# Nanobody design against a bacterial twin-arginine translocation pathway signal protein

The starting design is a 117-residue nanobody (VHH) against a bacterial protein annotated as a twin-arginine translocation pathway signal. All structures and binding effects here come from computation, not experiment.

Target: MAGMCFTSPLAVFASREPMQALTFFHTHTGEQLQINHVPGILSVANQAKINTFLRDFRTGAIHPIDSGLLDIISAVKTRTHNDGIIEVISGYRSAETNQLLQGNSTGVAKKSLHMKGQAIDIRIRNLSTCNLRDVAANLRSGGVGYYAKSDFVHLDTGRSRTW

Starting nanobody: QVQLQESGGGLVQPGGSLRLSCAASGFTSNNYDMRWYRQAPGEEREFVAFIFVPLDNTNYADSVKGRFTISRDNGKNTLYLQMNSLKPEDTAVYFCVAWENDYQGSWGQGTQVTVSS

The predicted pose of the binder on its target:
Amino acid sequence: MAGMCFTSPLAVFASREPMQALTFFHTHTGEQLQINHVPGILSVANQAKINTFLRDFRTGAIHPIDSGLLDIISAVKTRTHNDGIIEVISGYRSAETNQLLQGNSTGVAKKSLHMKGQAIDIRIRNLSTCNLRDVAANLRSGGVGYYAKSDFVHLDTGRSRTW
Amino acid sequence: QVQLQESGGGLVQPGGSLRLSCAASGFTSNNYDMRWYRQAPGEEREFVAFIFVPLDNTNYADSVKGRFTISRDNGKNTLYLQMNSLKPEDTAVYFCVAWENDYQGSWGQGTQVTVSS
């Protein structure tokens, strides 16, 4: 007679949006940040940490970061079973920095969602940027841009679109 | 194309000082930042310091704050790194890097700094 398989009540709680450690490395400042994130919930303390971490590193300007960016990243890591470090190439850009970068003929958009704290340019260790792009695009949670030469993906919380 | 040439590296005793220089040319505008990175054998490149040229805003890695000072010549494209109170863990190849955007940097060839008794 086969024994009864018993699932604990904790298995039911494990099906909720679990806490995920997100570890960031800023490629320009060399700073690291780890936050424990629950999708859909961003504590006041974690909001302050991410705002400072993703500040305009050229001017020091701090701007609220859309917590939806963390939700997108967390969803990608869950779907890919990835625990790699999130390497940040670009976060918040002040209007002054954005205007200066446009002057360098580098293809910087005039009305970038980086200026609203609603975009982030990343790669994730142990996850190809091609796969990062594909998974993020399938979330339909915002804009997703793939930049193969510079090896990063742009994520934003604007309308769902890809490029 | 931006070209960078570092100089001033060498052998120094713990507690000593060195001044690194980086001669730069070929910028398309005055809107760039200059940086120092370093790399010890078997390690990844590590950020050291940066300066955003239009504003002279600076930032430093925690490991070098208070000991290193980044600066540049007014009117020249020369970047400096003054390194004081040097420690054996500061031993590395030091690279000058220029960034006109967030995505691609122009790198010098590097200069060796060795801090040893």

Numbering runs sequentially along each chain, not by an antibody scheme.

The nanobody sits mainly against target loops. In CDR1, Asp33 forms a salt bridge with target Arg58, and Arg35 hydrogen-bonds to target His28. In CDR2, Phe50 and Phe52 both lean on that same arginine. In CDR3, Asp102 pairs with target Arg58 and Arg93, while Tyr103 rests on target Ile89, Asp121 and Phe152. Each variant changes the baseline, the best nanobody so far.

## F52D and N57S

The binder bearing F52D and N57S is predicted to stick far worse than the baseline. In CDR2, Phe52 had packed against target Arg58 and Leu100, and Asn57 had hydrogen-bonded to that arginine's backbone. No reliable pose emerges, so neither change can be singled out.

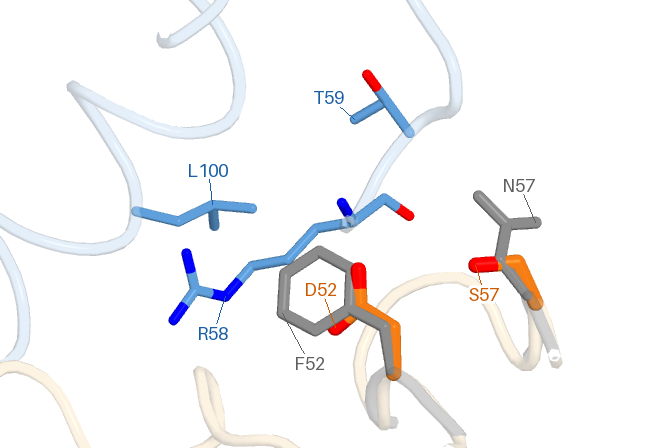
F52D and N57S laid onto the earlier pose near target Arg58, Thr59 and Leu100, with old side chains gray, new ones orange and target residues blue. In every panel, a dashed line is a polar contact in that particular model; the text follows the consensus of the predictions, so the two can differ.

## N31R

N31R destabilizes the modelled complex. The new CDR1 arginine keeps the asparagine's packing on target Leu100 and backbone hydrogen bond to target Asn104. Elsewhere, binder Phe50, Asn101 and Tyr103 lose some packing, so the cost may be indirect.

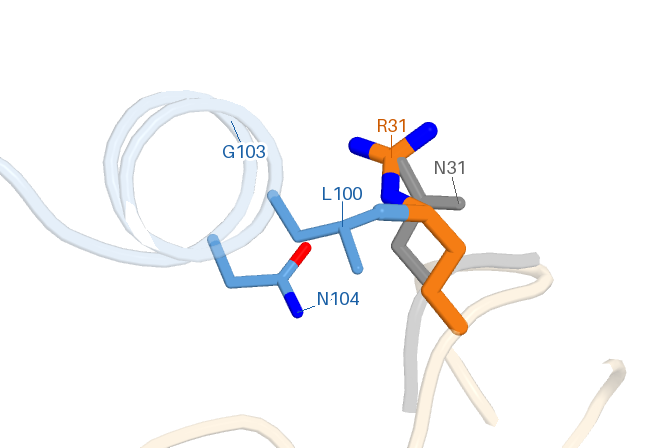
N31R beside target Leu100, Gly103 and Asn104.

## N30S, F50N and N57T

N30S, F50N and N57T together strengthen predicted binding, and this variant becomes the baseline. In CDR2, Asn50 trades the ring's packing on target Phe57 and Arg58 for a hydrogen bond to the target His28 backbone. Thr57 only grazes target Arg58, and CDR1 position 30 makes no lasting contact either way.

Binder Arg35 also no longer sits close to target Arg58, which may ease charge repulsion. The credit belongs to the set.

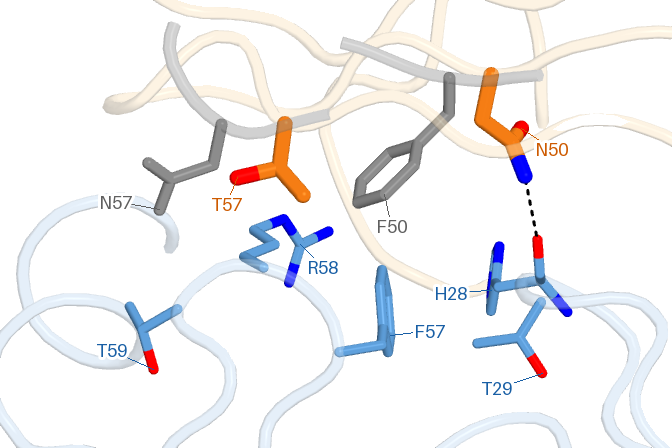
F50N and N57T with target His28, Thr29, Phe57 and Arg58.

## R35L, T57Y and N101W

With R35L, T57Y and N101W, the binder is expected to hold on far less well. Tyr57 in CDR2 gains packing on target Arg58 through Gly60, and Trp101 in CDR3 on target Asn104 and Ser105. But Leu35 cannot make the arginine's hydrogen bond to target His28, and the pose shifts. The added aromatic contact apparently fails to compensate.

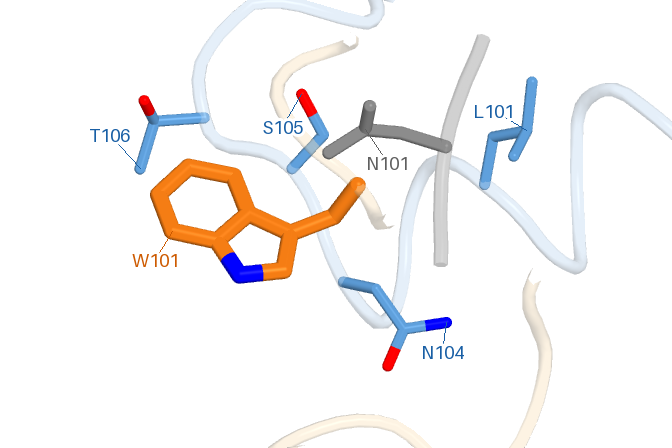
N101W near target Leu101, Asn104, Ser105 and Thr106.

## D33F

D33F greatly destabilizes the computed complex. The ring settles against target His28 in place of the aspartate's salt bridge with target Arg58, and binder Asp102 loses its hydrogen bond to target Ser90. A negative charge probably suits this spot because it offsets the target arginine.

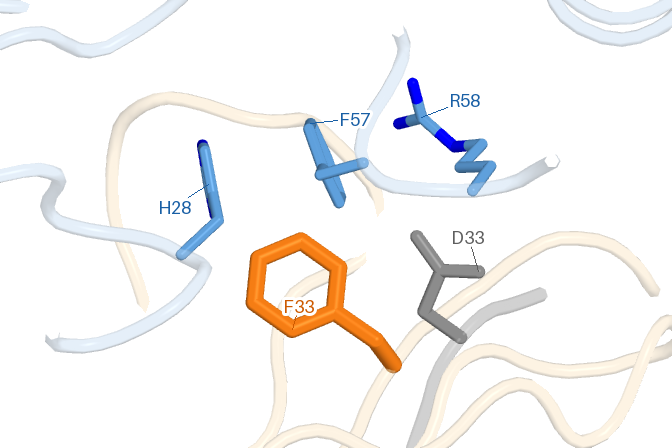
D33F with target His28, Phe57 and Arg58.

## Y32N and R35Y

Y32N and R35Y, both in CDR1, sharply weaken predicted binding. Tyr32 had no persistent target contact, whereas Arg35 hydrogen-bonded to target His28. Losing that bond is a plausible cause, but the variant cannot be placed with confidence.

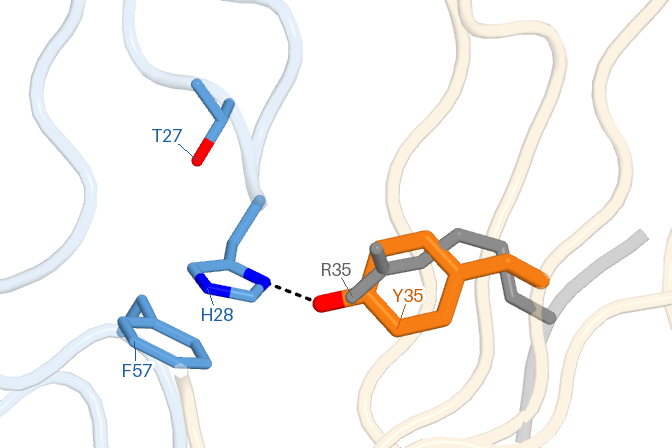
R35Y near target Thr27, His28 and Phe57.

## F52A

The binder bearing F52A is predicted to stick far better, and it becomes the baseline. Alanine still touches target Phe57 and Arg58, as the ring did, and framework Phe47 now packs along target His28, Thr29 and Gly30. Less bulk in CDR2 may let this face of the nanobody seat more closely.

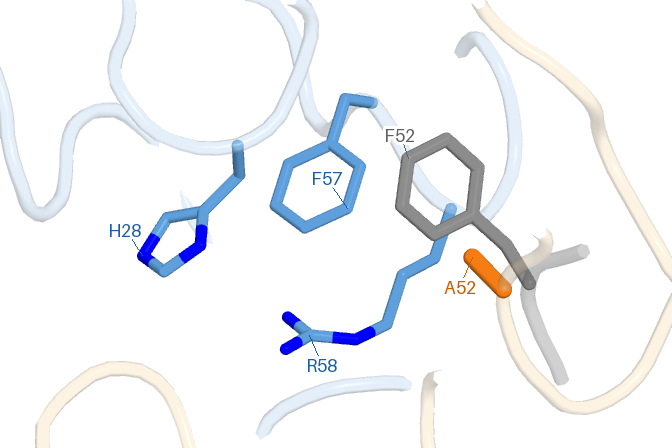
F52A beside target His28, Phe57 and Arg58.

## R35G and L55M

R35G with L55M leaves the modelled complex much less stable. Glycine gives up the arginine's hydrogen bond and packing with target His28. In CDR2, Met55 only brushes the target, much like the leucine, so position 35 is the likelier cause.

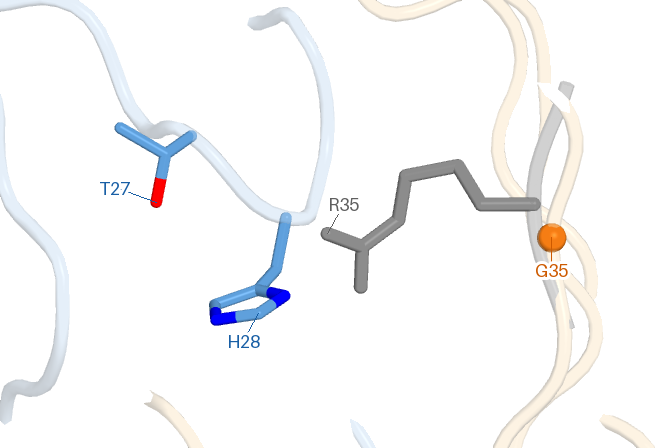
R35G near target Thr27 and His28.

## D102W and Y103E

D102W and Y103E greatly weaken predicted binding. Asp102 had bridged target Arg58 and Arg93 and hydrogen-bonded to target His28 and Ser90. Tyr103 had combined ring packing with hydrogen bonds to target Arg93 and Asp121. No dependable pose results. Tryptophan lacks the charge, and glutamate might be repelled by target Asp121, but these effects cannot be separated.

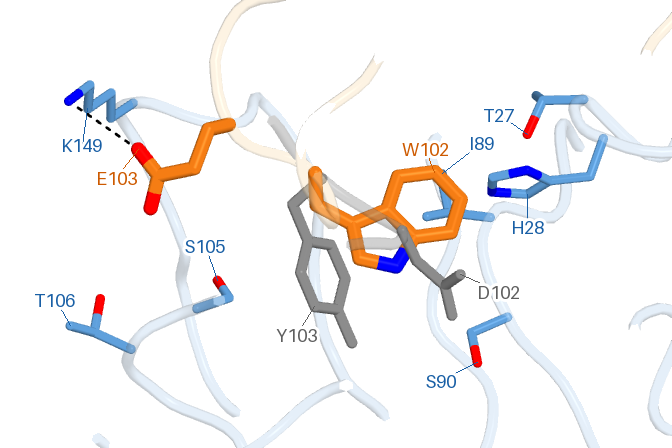
D102W and Y103E with target residues including His28, Ile89 and Ser90.

## N50F and E100Q

Carrying N50F and E100Q, the binder is expected to stick far worse. The restored Phe50 packs on target His28, Thr29 and Phe57 but forfeits the hydrogen bond to the histidine's backbone, and binder Arg35 again lies near target Arg58. CDR3 position 100 makes only glancing contact before and after. This supports a preference for Asn50 without isolating it.

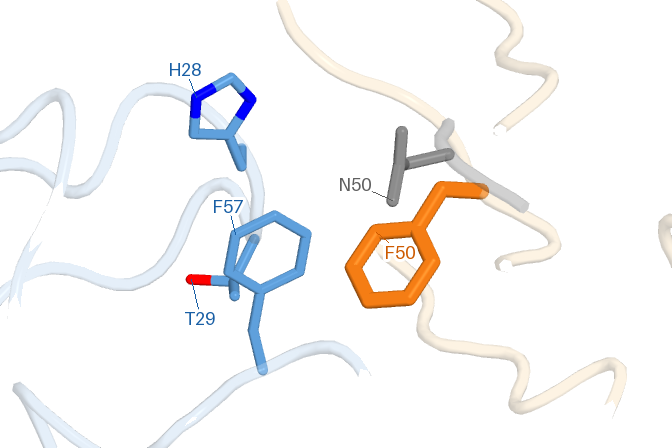
N50F against target His28, Thr29 and Phe57.

## T57N, N59W and D102G

T57N, N59W and D102G strongly destabilize the predicted complex. In CDR2, position 57 moves its hydrogen bond from the backbone of target Arg58 to that of target Phe57, and Trp59 extends its packing from target Thr29 to Arg55 and Phe57. Gly102 abandons the aspartate's salt bridges and hydrogen bonds, probably the main loss.

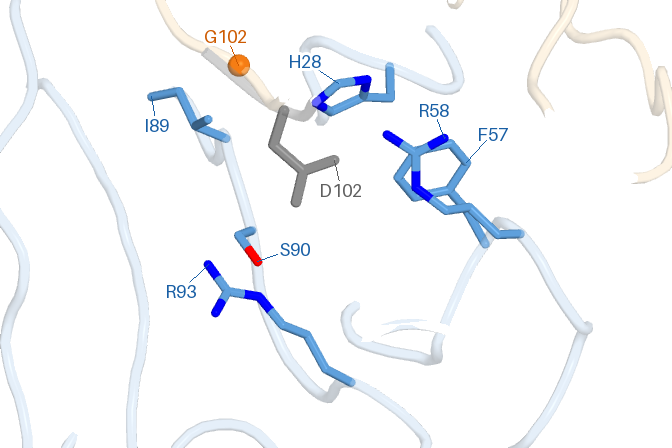
D102G with target His28, Arg58, Ser90 and Arg93.

## S29F and G105S

S29F and G105S strengthen computed binding, and both pass into the baseline. Neither position, in CDR1 and CDR3 respectively, holds a contact with the target before or after. Binder Glu100 gains packing on target Asn104, but the contacts do not really explain the improvement.

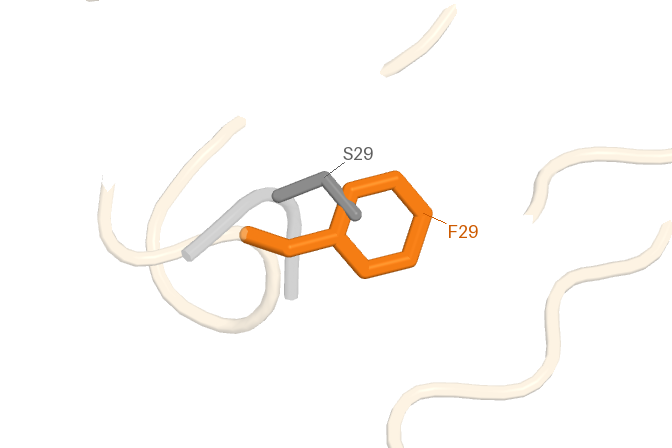
S29F, with no target residue near enough to draw.

## R35N

The binder bearing R35N is predicted to stick worse than the baseline. Asparagine scarcely reaches target His28, losing the arginine's hydrogen bond and packing, and binder Asp102 stops packing on that histidine too. Framework Tyr37 gains a hydrogen bond to the target Thr27 backbone. This lone change suggests that polarity is not enough and that arginine's reach matters.

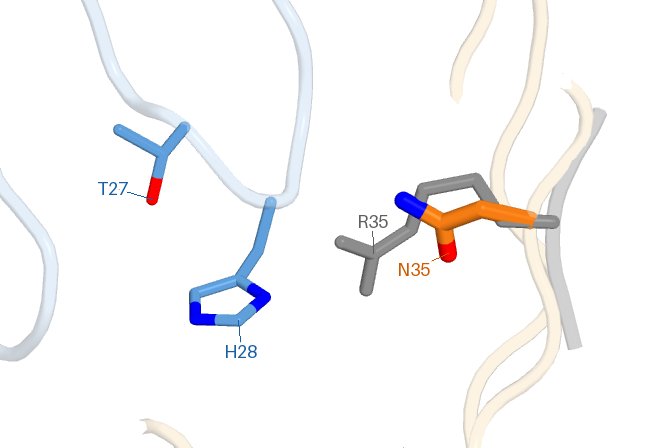
R35N near target Thr27 and His28.

## D33Y

D33Y makes the modelled complex far less stable. Tyrosine hydrogen-bonds to target His28 and packs on it and on target Phe57, but the salt bridge with target Arg58 is gone. Binder Arg35 shifts its hydrogen bond to the histidine's backbone, and framework Phe47 loses packing. As with phenylalanine, a ring seems a poor substitute for the charge.

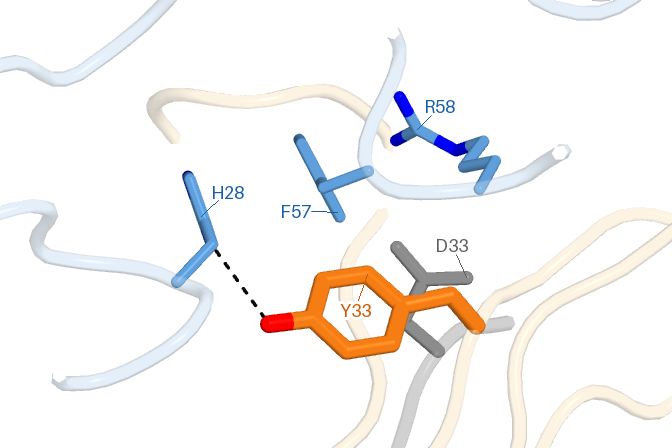
D33Y with target His28, Phe57 and Arg58.

## L55K and D102V

L55K and D102V weaken predicted binding by a wide margin. Valine cannot form the salt bridges Asp102 made with target Arg58 and Arg93, and lysine adds positive charge where Leu55 skimmed the former. Either could contribute, and no trustworthy pose is available to decide.

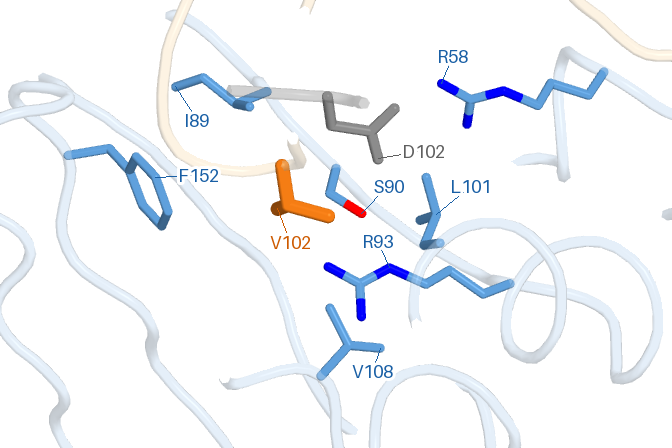
D102V with target residues including Arg58, Ser90 and Arg93.

## The resulting design

The best design carries S29F, N30S, F50N, F52A, N57T and G105S. It is predicted to bind far better than the start, with a confidently modelled interface.

Final nanobody: QVQLQESGGGLVQPGGSLRLSCAASGFTFSNYDMRWYRQAPGEEREFVANIAVPLDTTNYADSVKGRFTISRDNGKNTLYLQMNSLKPEDTAVYFCVAWENDYQSSWGQGTQVTVSS

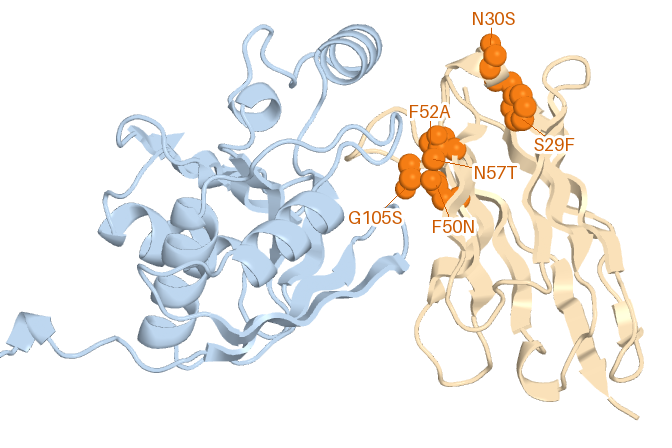
The final complex, with the target pale blue, the binder pale orange and side chains that differ from the start as orange spheres.

## What this target wants

The predictions favor acidic side chains facing the target's arginines: binder Asp33 against Arg58, and binder Asp102 between Arg58 and Arg93. Beside them, binder Tyr103 supplies both a ring and a hydroxyl to the patch around target Ile89, Asp121 and Phe152. The case for positions 102 and 103 rests on contacts and combined changes.

Around target His28, the predictions favor the long, hydrogen-bonding Arg35, probably a small polar Asn50, and packing from Phe47 and Trp99. At binder position 52, facing target Phe57 and Arg58, they clearly prefer alanine to phenylalanine.

They argue against aromatic rings at binder position 33, arginine at 31, and replacing Arg35 or Asp102. In these models, extra bulk does not make up for lost salt bridges and hydrogen bonds.